# Antibody substitutions against an NlpC/P60 protein

The target is an NlpC/P60 domain-containing protein from Burkholderiales.

Target sequence: MSTAMREQIVAEAMSWLGTPYHHHGRVKGAGVDCAQILLAVYADALQIAPALDVGNYSTQWHLHRSEEVYLAWLAEAGAVQVEQPQPGDMAMWRFGRTFSHSGICVGEGEFVHAYVSLGVVRTRITEAPLEGREVQYWSILK

Starting antibody Fv, numbered sequentially along each chain: VH: QVQLVQSGAEVKKPGASVKVSCKAFGYTFTVYFIHWVRQAPGQGLEWVGWILPYGGKTNYAQKFQGRVTMTRDTSISTAYMELSRLRSDDTAVYYCARLSYPYFALAIWGQGTMVTVSS VL: DIQMTQSPSSVSASVGDRVTIACRASESVGSDLNWYQQRPGKAPQLLIYAASRLASGVPSRFSGSGSGTDFTLTINSLQPEDFATYYCQQNRYGRATFGGGTKLEIK

Modelled complex:
Amino acid sequence: MSTAMREQIVAEAMSWLGTPYHHHGRVKGAGVDCAQILLAVYADALQIAPALDVGNYSTQWHLHRSEEVYLAWLAEAGAVQVEQPQPGDMAMWRFGRTFSHSGICVGEGEFVHAYVSLGVVRTRITEAPLEGREVQYWSILK
Amino acid sequence: QVQLVQSGAEVKKPGASVKVSCKAFGYTFTVYFIHWVRQAPGQGLEWVGWILPYGGKTNYAQKFQGRVTMTRDTSISTAYMELSRLRSDDTAVYYCARLSYPYFALAIWGQGTMVTVSS
Amino acid sequence: DIQMTQSPSSVSASVGDRVTIACRASESVGSDLNWYQQRPGKAPQLLIYAASRLASGVPSRFSGSGSGTDFTLTINSLQPEDFATYYCQQNRYGRATFGGGTKLEIK
Repeated sequence: MSTAMREQIVAEAMSWLGTPYHHHGRVKGAGVDCAQILLAVYADALQIAPALDVGNYSTQWHLHRSEEVYLAWLAEAGAVQVEQPQPGDMAMWRFGRTFSHSGICVGEGEFVHAYVSLGVVRTRITEAPLEGREVQYWSILK
Repeated sequence: QVQLVQSGAEVKKPGASVKVSCKAFGYTFTVYFIHWVRQAPGQGLEWVGWILPYGGKTNYAQKFQGRVTMTRDTSISTAYMELSRLRSDDTAVYYCARLSYPYFALAIWGQGTMVTVSS
Repeated sequence: DIQMTQSPSSVSASVGDRVTIACRASESVGSDLNWYQQRPGKAPQLLIYAASRLASGVPSRFSGSGSGTDFTLTINSLQPEDFATYYCQQNRYGRATFGGGTKLEIK
């Protein structure tokens, strides 16, 4: 994994800032959700086709309410959990019973994420809405 | 080390266009945003917009939408800002600046390019 | 776009003085507030980022504070090289805006 790949992921994530929140959206400037922004950024940065069917995971969520469906999805995509994130890695926050909110590390303690009331924003882990929430870090670049 | 070097001063008539260049040195050009900021004589700083050289995506201040075009040539690590339909109140120094990631702020600035619009 | 208001527009001070400059955002920008120093005839230079963090090489007599909508730059024990114009700038949502500037002049 190269430092250039991590820098490219960060730049692509930052290019989404200000995009409004839309459930299942993946259109820069018009609408995106927390899962779709991850897919879009990594597809562009890693030059891979966005193959995952994210429409089905919201339907499956009500069937698997106590299960870590999002974490299983990350593992299936080839991500591995890490202790500390580097720029270009992912974070997963617990919202409710499961780790259901995601973001992209863009610097030490700094994450780009799509949040329903804010759209795509850069947020420090010490500030709302992320502060105080249980977090896991995941990397697809290992 | 890391620096931005801009093209020289321009004198233009109202209605013309100007294209200012900003050549980057000492870093990976494609992965850092280049912002353009202008300053009319005796006035404050005014954000014009940014370009991300990878992919060429832009974001312009509302005031300049429809008159500004930002481009880049990654083979020579150079960003460009073109402003059309110039007016006398476009007379300003135009700066390029790089967004730096530990800061998420404009830490590296070009020297500025004076654009004078006069009849 | 978010409006940034600086006050005062100018201030006269002597070497050794303590100076404070205010910046107000029209809506919350969290801690995404930067300060720049611009000497006459020169490009701006980053002074403070993230409301309160000193950029590399910036003397400790400079400090920043605030969050949300209200921010302050403080210069303790003013030096001759500090006579310049100061700008605040937000960049929270991918569209930057600058304050109108505060000119610090020698008394």

Every structure and effect described here is predicted, and none is measured.

## Light-chain CDR1 and heavy-chain CDR3

Round 1. In the starting design, our first reference, light-chain Asp32 forms a salt bridge with target Arg122. What does asparagine do in its place?

Prediction: It is expected to hurt greatly, and the complex cannot be modelled reliably. Asparagine keeps the shape but drops the charge, suggesting that Arg122 needs an acidic partner.

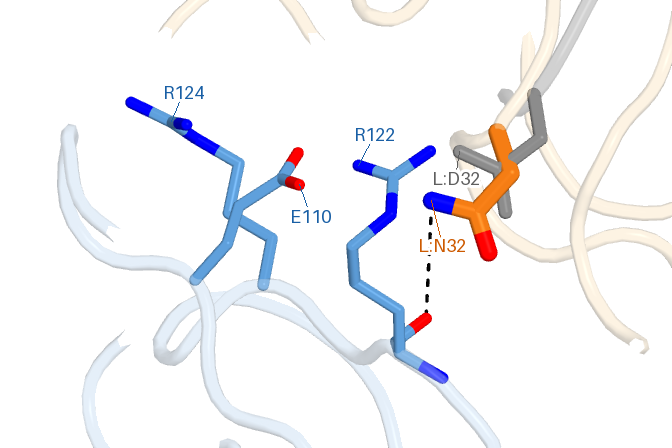
Asparagine (orange) in place of light-chain Asp32 (gray), with target Glu110, Arg122 and Arg124 (blue). Throughout, dashed lines are the polar contacts of just the one model drawn; some don't hold up in repeat predictions, and the text doesn't count them.

Round 2. Heavy-chain Phe104 nestles among target Met14, Val106, Glu110 and Arg122. How does isoleucine fare in its place?

Prediction: This should hurt badly, leaving the antibody's placement uncertain. Isoleucine is also hydrophobic, but probably cannot cover the same surface as a flat ring.

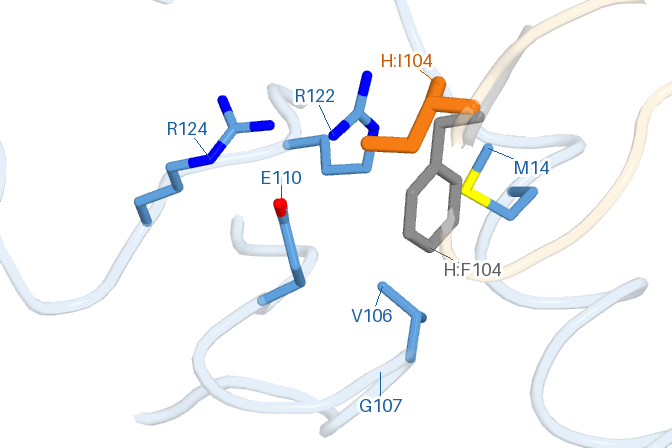
Isoleucine in place of heavy-chain Phe104, overlaid on the reference pose, with target Met14, Val106, Glu110 and Arg122.

Round 3. Heavy-chain Tyr101 rests against Val10 on a target helix. What follows from glutamate in its place?

Prediction: Severe harm is expected, and no dependable arrangement emerges. A carboxylate is likely a poor neighbour for valine's nonpolar side chain.

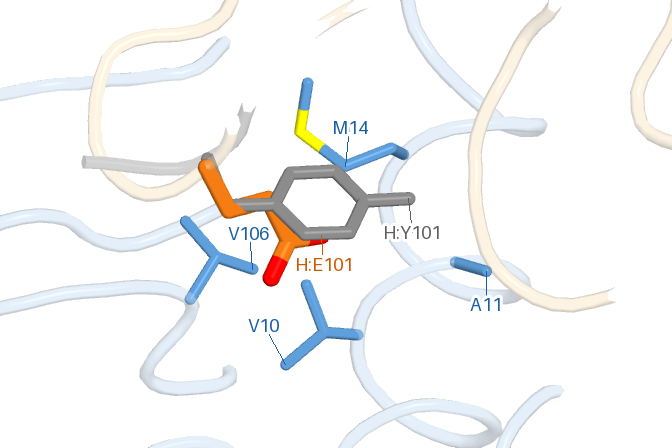
Glutamate in place of heavy-chain Tyr101, overlaid on the reference pose, with target Val10, Ala11 and Met14.

## Light-chain CDR3

Round 4. Light-chain Gly94 just grazes Leu17 in a target loop. What happens with leucine in place of this glycine?

Prediction: The substitution is expected to hurt a great deal. Its contacts cannot be established, but leucine may crowd the site or disfavor a backbone bend that glycine allows.

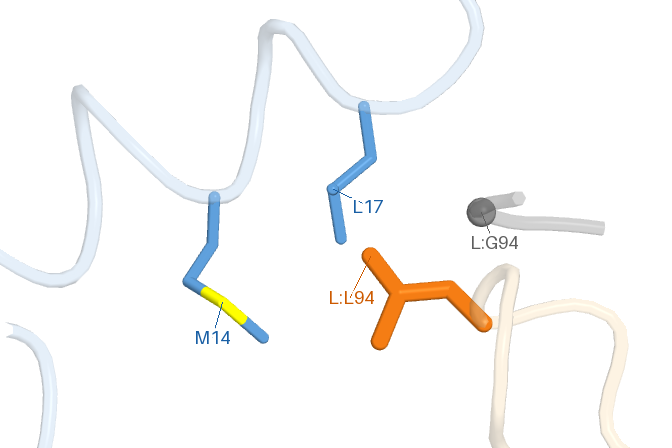
Leucine in place of light-chain Gly94, with target Met14 and Leu17.

Round 5. Light-chain Tyr93 lies against Val121 on a target strand. How does tryptophan in its place compare?

Prediction: Tryptophan should hurt sharply, and it yields no trustworthy model of the complex. The larger ring may be hard to accommodate.

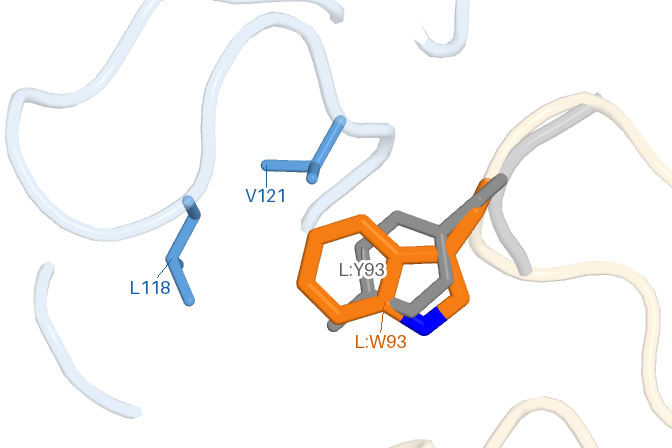
Tryptophan in place of light-chain Tyr93, with target Leu118 and Val121.

## The heavy-chain loops along the target's first helix

Round 6. Heavy-chain Leu52, in CDR2, contacts target Ala11. What is the effect of isoleucine in its place?

Prediction: It is expected to hurt greatly, with no clear way for the partners to sit together. Branching nearer the backbone may spoil a close fit against the helix.

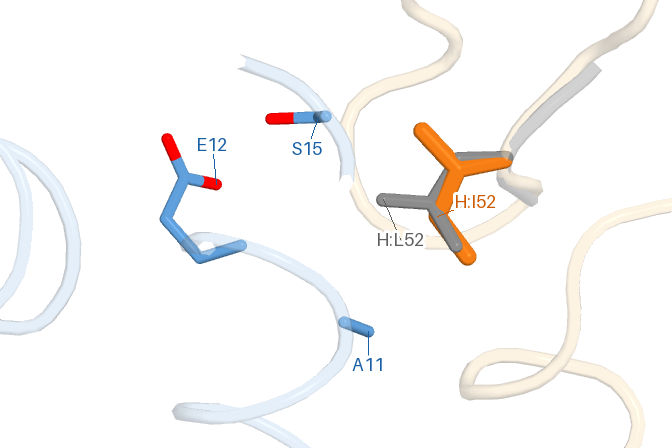
Isoleucine in place of heavy-chain Leu52, with target Ala11, Glu12 and Ser15.

Round 7. Heavy-chain Val31, in CDR1, leans on target Glu7 and Gln8. What about aspartate in its place?

Prediction: A large loss is expected, and the binding geometry becomes doubtful. Aspartate gives up nonpolar surface and probably repels Glu7.

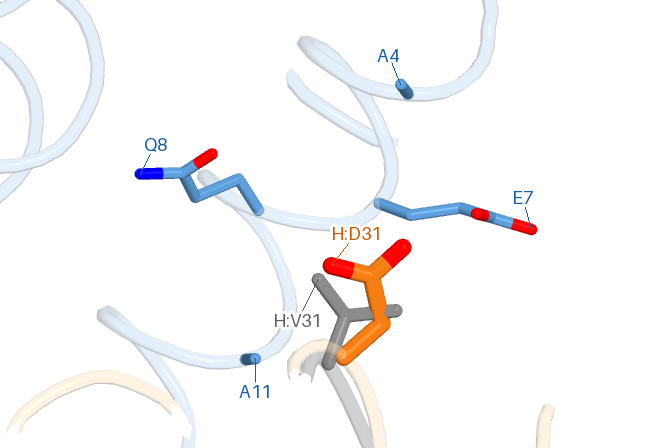
Aspartate in place of heavy-chain Val31, overlaid on the reference pose, with target Glu7 and Gln8.

Round 8. What comes of histidine in place of heavy-chain Tyr101, the CDR3 residue beside target Val10?

Prediction: Histidine should hurt severely, and its contacts are unresolved. Together with the glutamate result, this suggests that the site prefers a large ring to a smaller, more polar group.

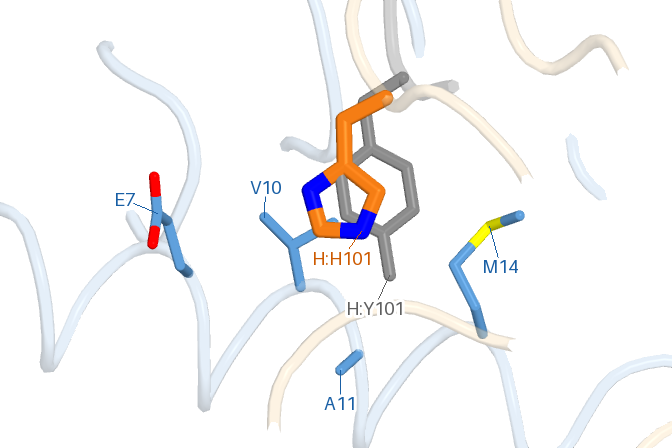
Histidine in place of heavy-chain Tyr101, with target Glu7, Val10, Ala11 and Met14.

Round 9. Heavy-chain Phe104 touches target Met14, Val106, Glu110 and Arg122. How does the design respond to valine in its place?

Prediction: This is expected to hurt badly, giving no credible docking. Like isoleucine, valine probably leaves much of the ring's space unfilled.

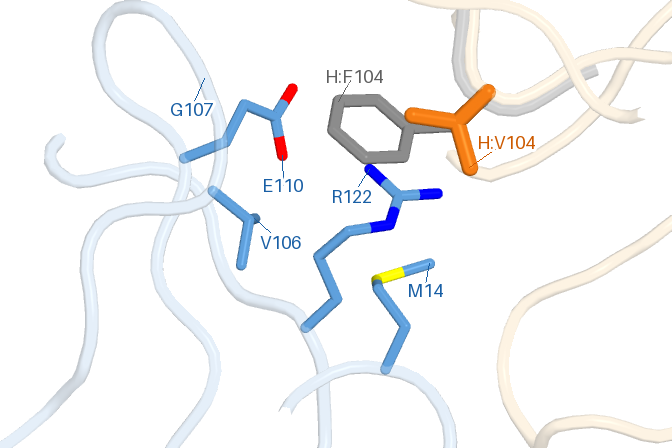
Valine in place of heavy-chain Phe104, overlaid on the reference pose, with target Met14, Val106, Glu110 and Arg122.

Round 10. What does glutamate do in place of heavy-chain Val31, which meets target Glu7 and Gln8?

Prediction: It should hurt greatly, and the interface cannot be defined. Both acids fare poorly here, pointing to charge near Glu7, or the loss of valine's packing, more than to length.

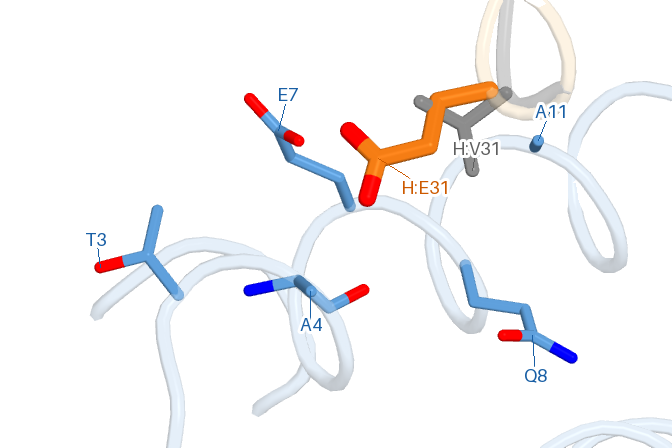
Glutamate in place of heavy-chain Val31, overlaid on the reference pose, with target Glu7 and Gln8.

Round 11. Heavy-chain Lys57, in CDR2, only brushes target Lys28. What happens with tyrosine in place of Lys57?

Prediction: Tyrosine is expected to help, and this variant becomes the reference. The ring settles against target Ser15. The gain plausibly comes from that added surface, and perhaps from removing a positive charge near Lys28.

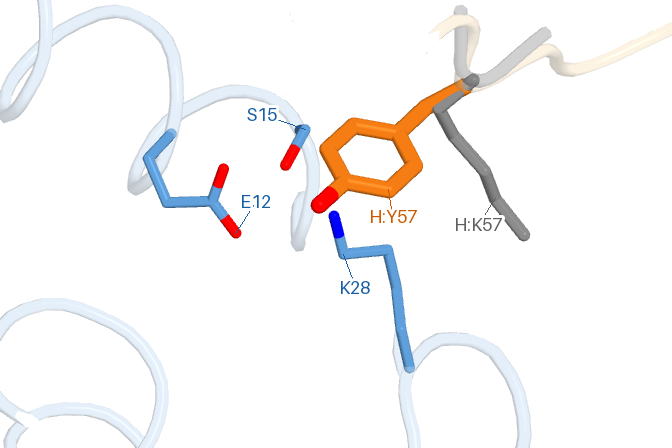
Tyrosine in place of heavy-chain Lys57, with target Glu12, Ser15 and Lys28.

Round 12. Heavy-chain Gly55, also in CDR2, makes no lasting contact with the target. How does lysine fare in its place?

Prediction: It should help, and it joins heavy-chain Tyr57 in the reference. Lysine hydrogen-bonds to the backbone of target Asp44. Heavy-chain Tyr54 and Tyr57 both gain hydrogen bonds to target Glu12, and Tyr54 trades its packing against target Leu46 for Glu12. The benefit may therefore reflect a better seating of the whole loop.

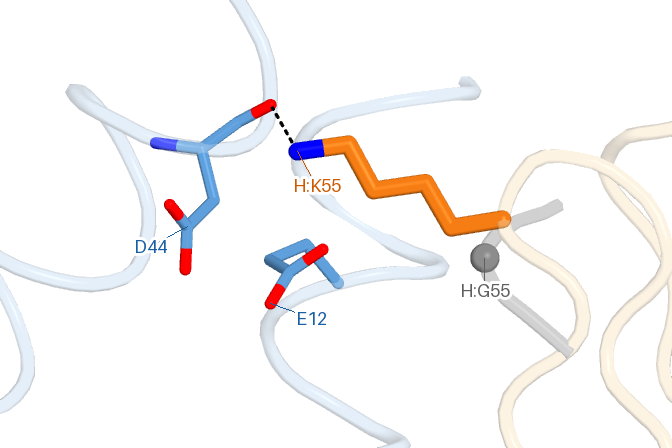
Lysine in place of heavy-chain Gly55, with target Glu12 and Asp44.

## The two CDR3 loops

Round 13. Light-chain Tyr93 now contacts target Gly18 and Val121, and its backbone hydrogen-bonds to that of Gly18. What does tryptophan in its place do in this reference?

Prediction: It is expected to hurt. Tryptophan lies against target Leu118 and Val121 but loses the links to Gly18. Light-chain Arg92 gains a salt bridge with target Glu127, while light-chain Asp32 comes near the like-charged target Glu110. The bulkier ring may shift the loop at a cost that the salt bridge does not repay.

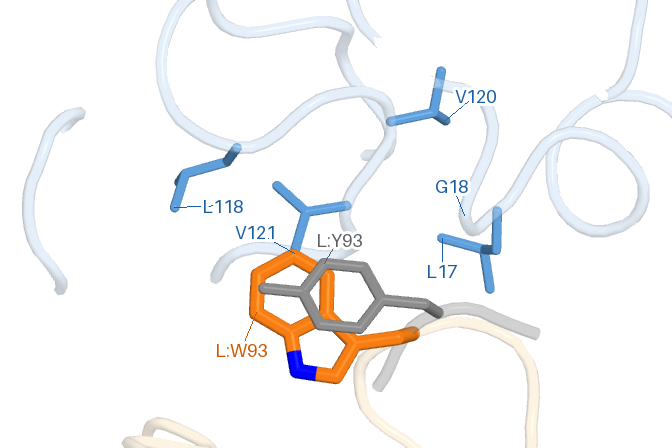
Tryptophan in place of light-chain Tyr93, with target Gly18, Leu118 and Val121.

Round 14. Heavy-chain Phe104 still sits among target Met14, Val106, Glu110 and Arg122. What about histidine in its place?

Prediction: Histidine should hurt. It stays against Met14, Val106 and Arg122, and hydrogen-bonds to Glu110 and the Val106 backbone. However, light-chain Ser31 loses its hydrogen bond to target Arg124, and light-chain Tyr93 its packing against target Gly18. The new bonds probably do not offset the cost of burying a polar ring. With isoleucine and valine, this suggests that both size and hydrophobicity matter.

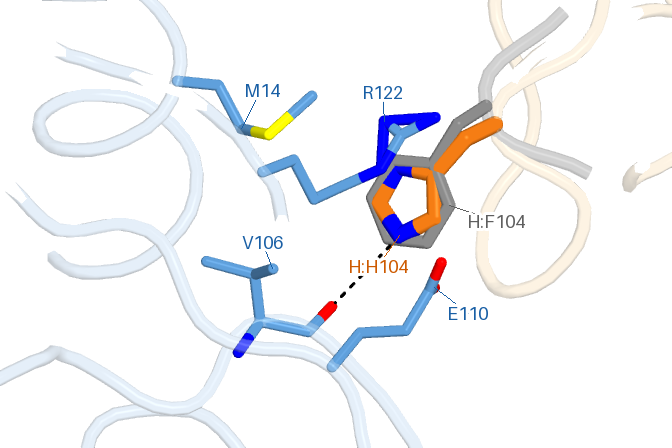
Histidine in place of heavy-chain Phe104, with target Met14, Val106, Glu110 and Arg122.

Round 15. Light-chain Asn91 has no consistent partner on the target. What follows from aspartate in its place?

Prediction: The substitution is expected to help and is carried into the reference. Aspartate makes only glancing contact with target Arg122, too little to explain the gain. Attraction between their opposite charges, which acts over a distance, is a possible reason.

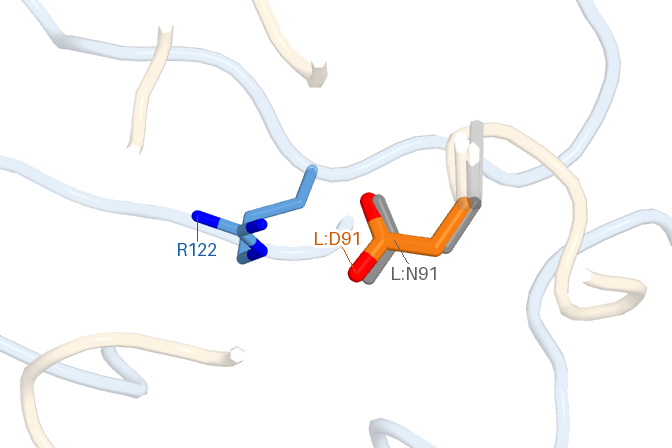
Aspartate in place of light-chain Asn91, with target Arg122.

## Heavy-chain CDR2 and light-chain CDR1

Round 16. Heavy-chain Tyr57 hydrogen-bonds to target Glu12 and rests against both Glu12 and Ser15. How does glutamine in its place compare?

Prediction: Glutamine should hurt, so tyrosine stays. The hydrogen bond survives but the packing goes, and heavy-chain Tyr54 loses its own bond to Glu12. Heavy-chain Tyr32 gains a hydrogen bond to target Glu7, and heavy-chain Phe33 a contact with target Ala11, apparently without compensating. The ring itself seems to matter.

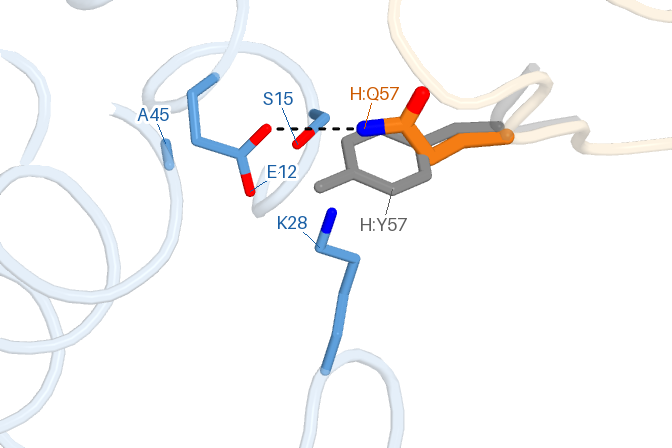
Glutamine in place of heavy-chain Tyr57, with target Glu12 and Ser15.

Round 17. Light-chain Asp32 remains salt-bridged to target Arg122. What is the effect of serine in its place?

Prediction: It is expected to make little difference, and the reference keeps Asp32. Serine scarcely reaches Arg122, but light-chain Asp91 takes over the salt bridge, and light-chain Tyr93 gains a backbone hydrogen bond with target Gly18. This likely explains the contrast with round 1, where position 91 had no acid to offer.

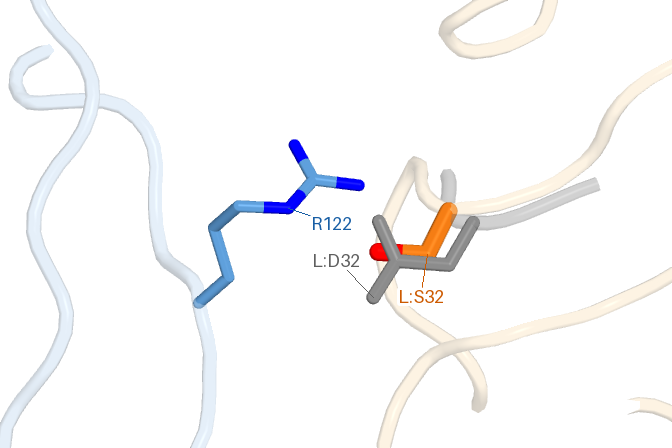
Serine in place of light-chain Asp32, with target Arg122.

## The whole interface

The best design in the series is that of round 15, with tyrosine in place of heavy-chain Lys57, lysine in place of heavy-chain Gly55 and aspartate in place of light-chain Asn91. It is predicted to be far better than the start, and its interface is modelled with confidence.

Final sequences: VH: QVQLVQSGAEVKKPGASVKVSCKAFGYTFTVYFIHWVRQAPGQGLEWVGWILPYKGYTNYAQKFQGRVTMTRDTSISTAYMELSRLRSDDTAVYYCARLSYPYFALAIWGQGTMVTVSS VL: DIQMTQSPSSVSASVGDRVTIACRASESVGSDLNWYQQRPGKAPQLLIYAASRLASGVPSRFSGSGSGTDFTLTINSLQPEDFATYYCQQDRYGRATFGGGTKLEIK

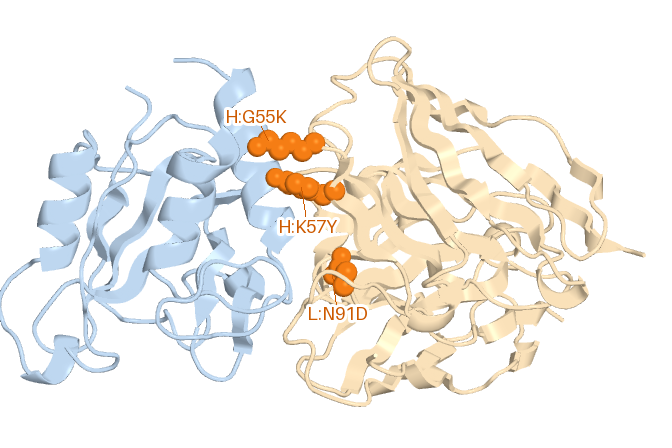
The final complex, with the target pale blue, the antibody pale orange and the side chains that differ from the start as orange spheres.

In heavy-chain CDR3, the predictions favor large aromatic side chains: Phe104 among target Met14, Val106, Glu110 and Arg122, and Tyr101 against target Val10. Along the target helix, they favor nonpolar heavy-chain Val31 and Leu52, with heavy-chain Tyr54 and Tyr57 offering both rings and hydrogen bonds to target Glu12. Heavy-chain Lys55 adds a long hydrogen-bond donor that reaches the target backbone, at Asp44 when introduced and Ala45 in the final model.

On the light chain, they favor Tyr93 against target Gly18 and Val121, glycine at position 94, and negative charge near target Arg122, which light-chain Asp32 or Asp91 can supply.

They argue against smaller or more polar residues at heavy-chain 101 and 104, acids at heavy-chain 31, isoleucine at heavy-chain 52, losing the ring at heavy-chain 57, extra bulk at light-chain 93 or 94, and leaving target Arg122 without an acidic partner.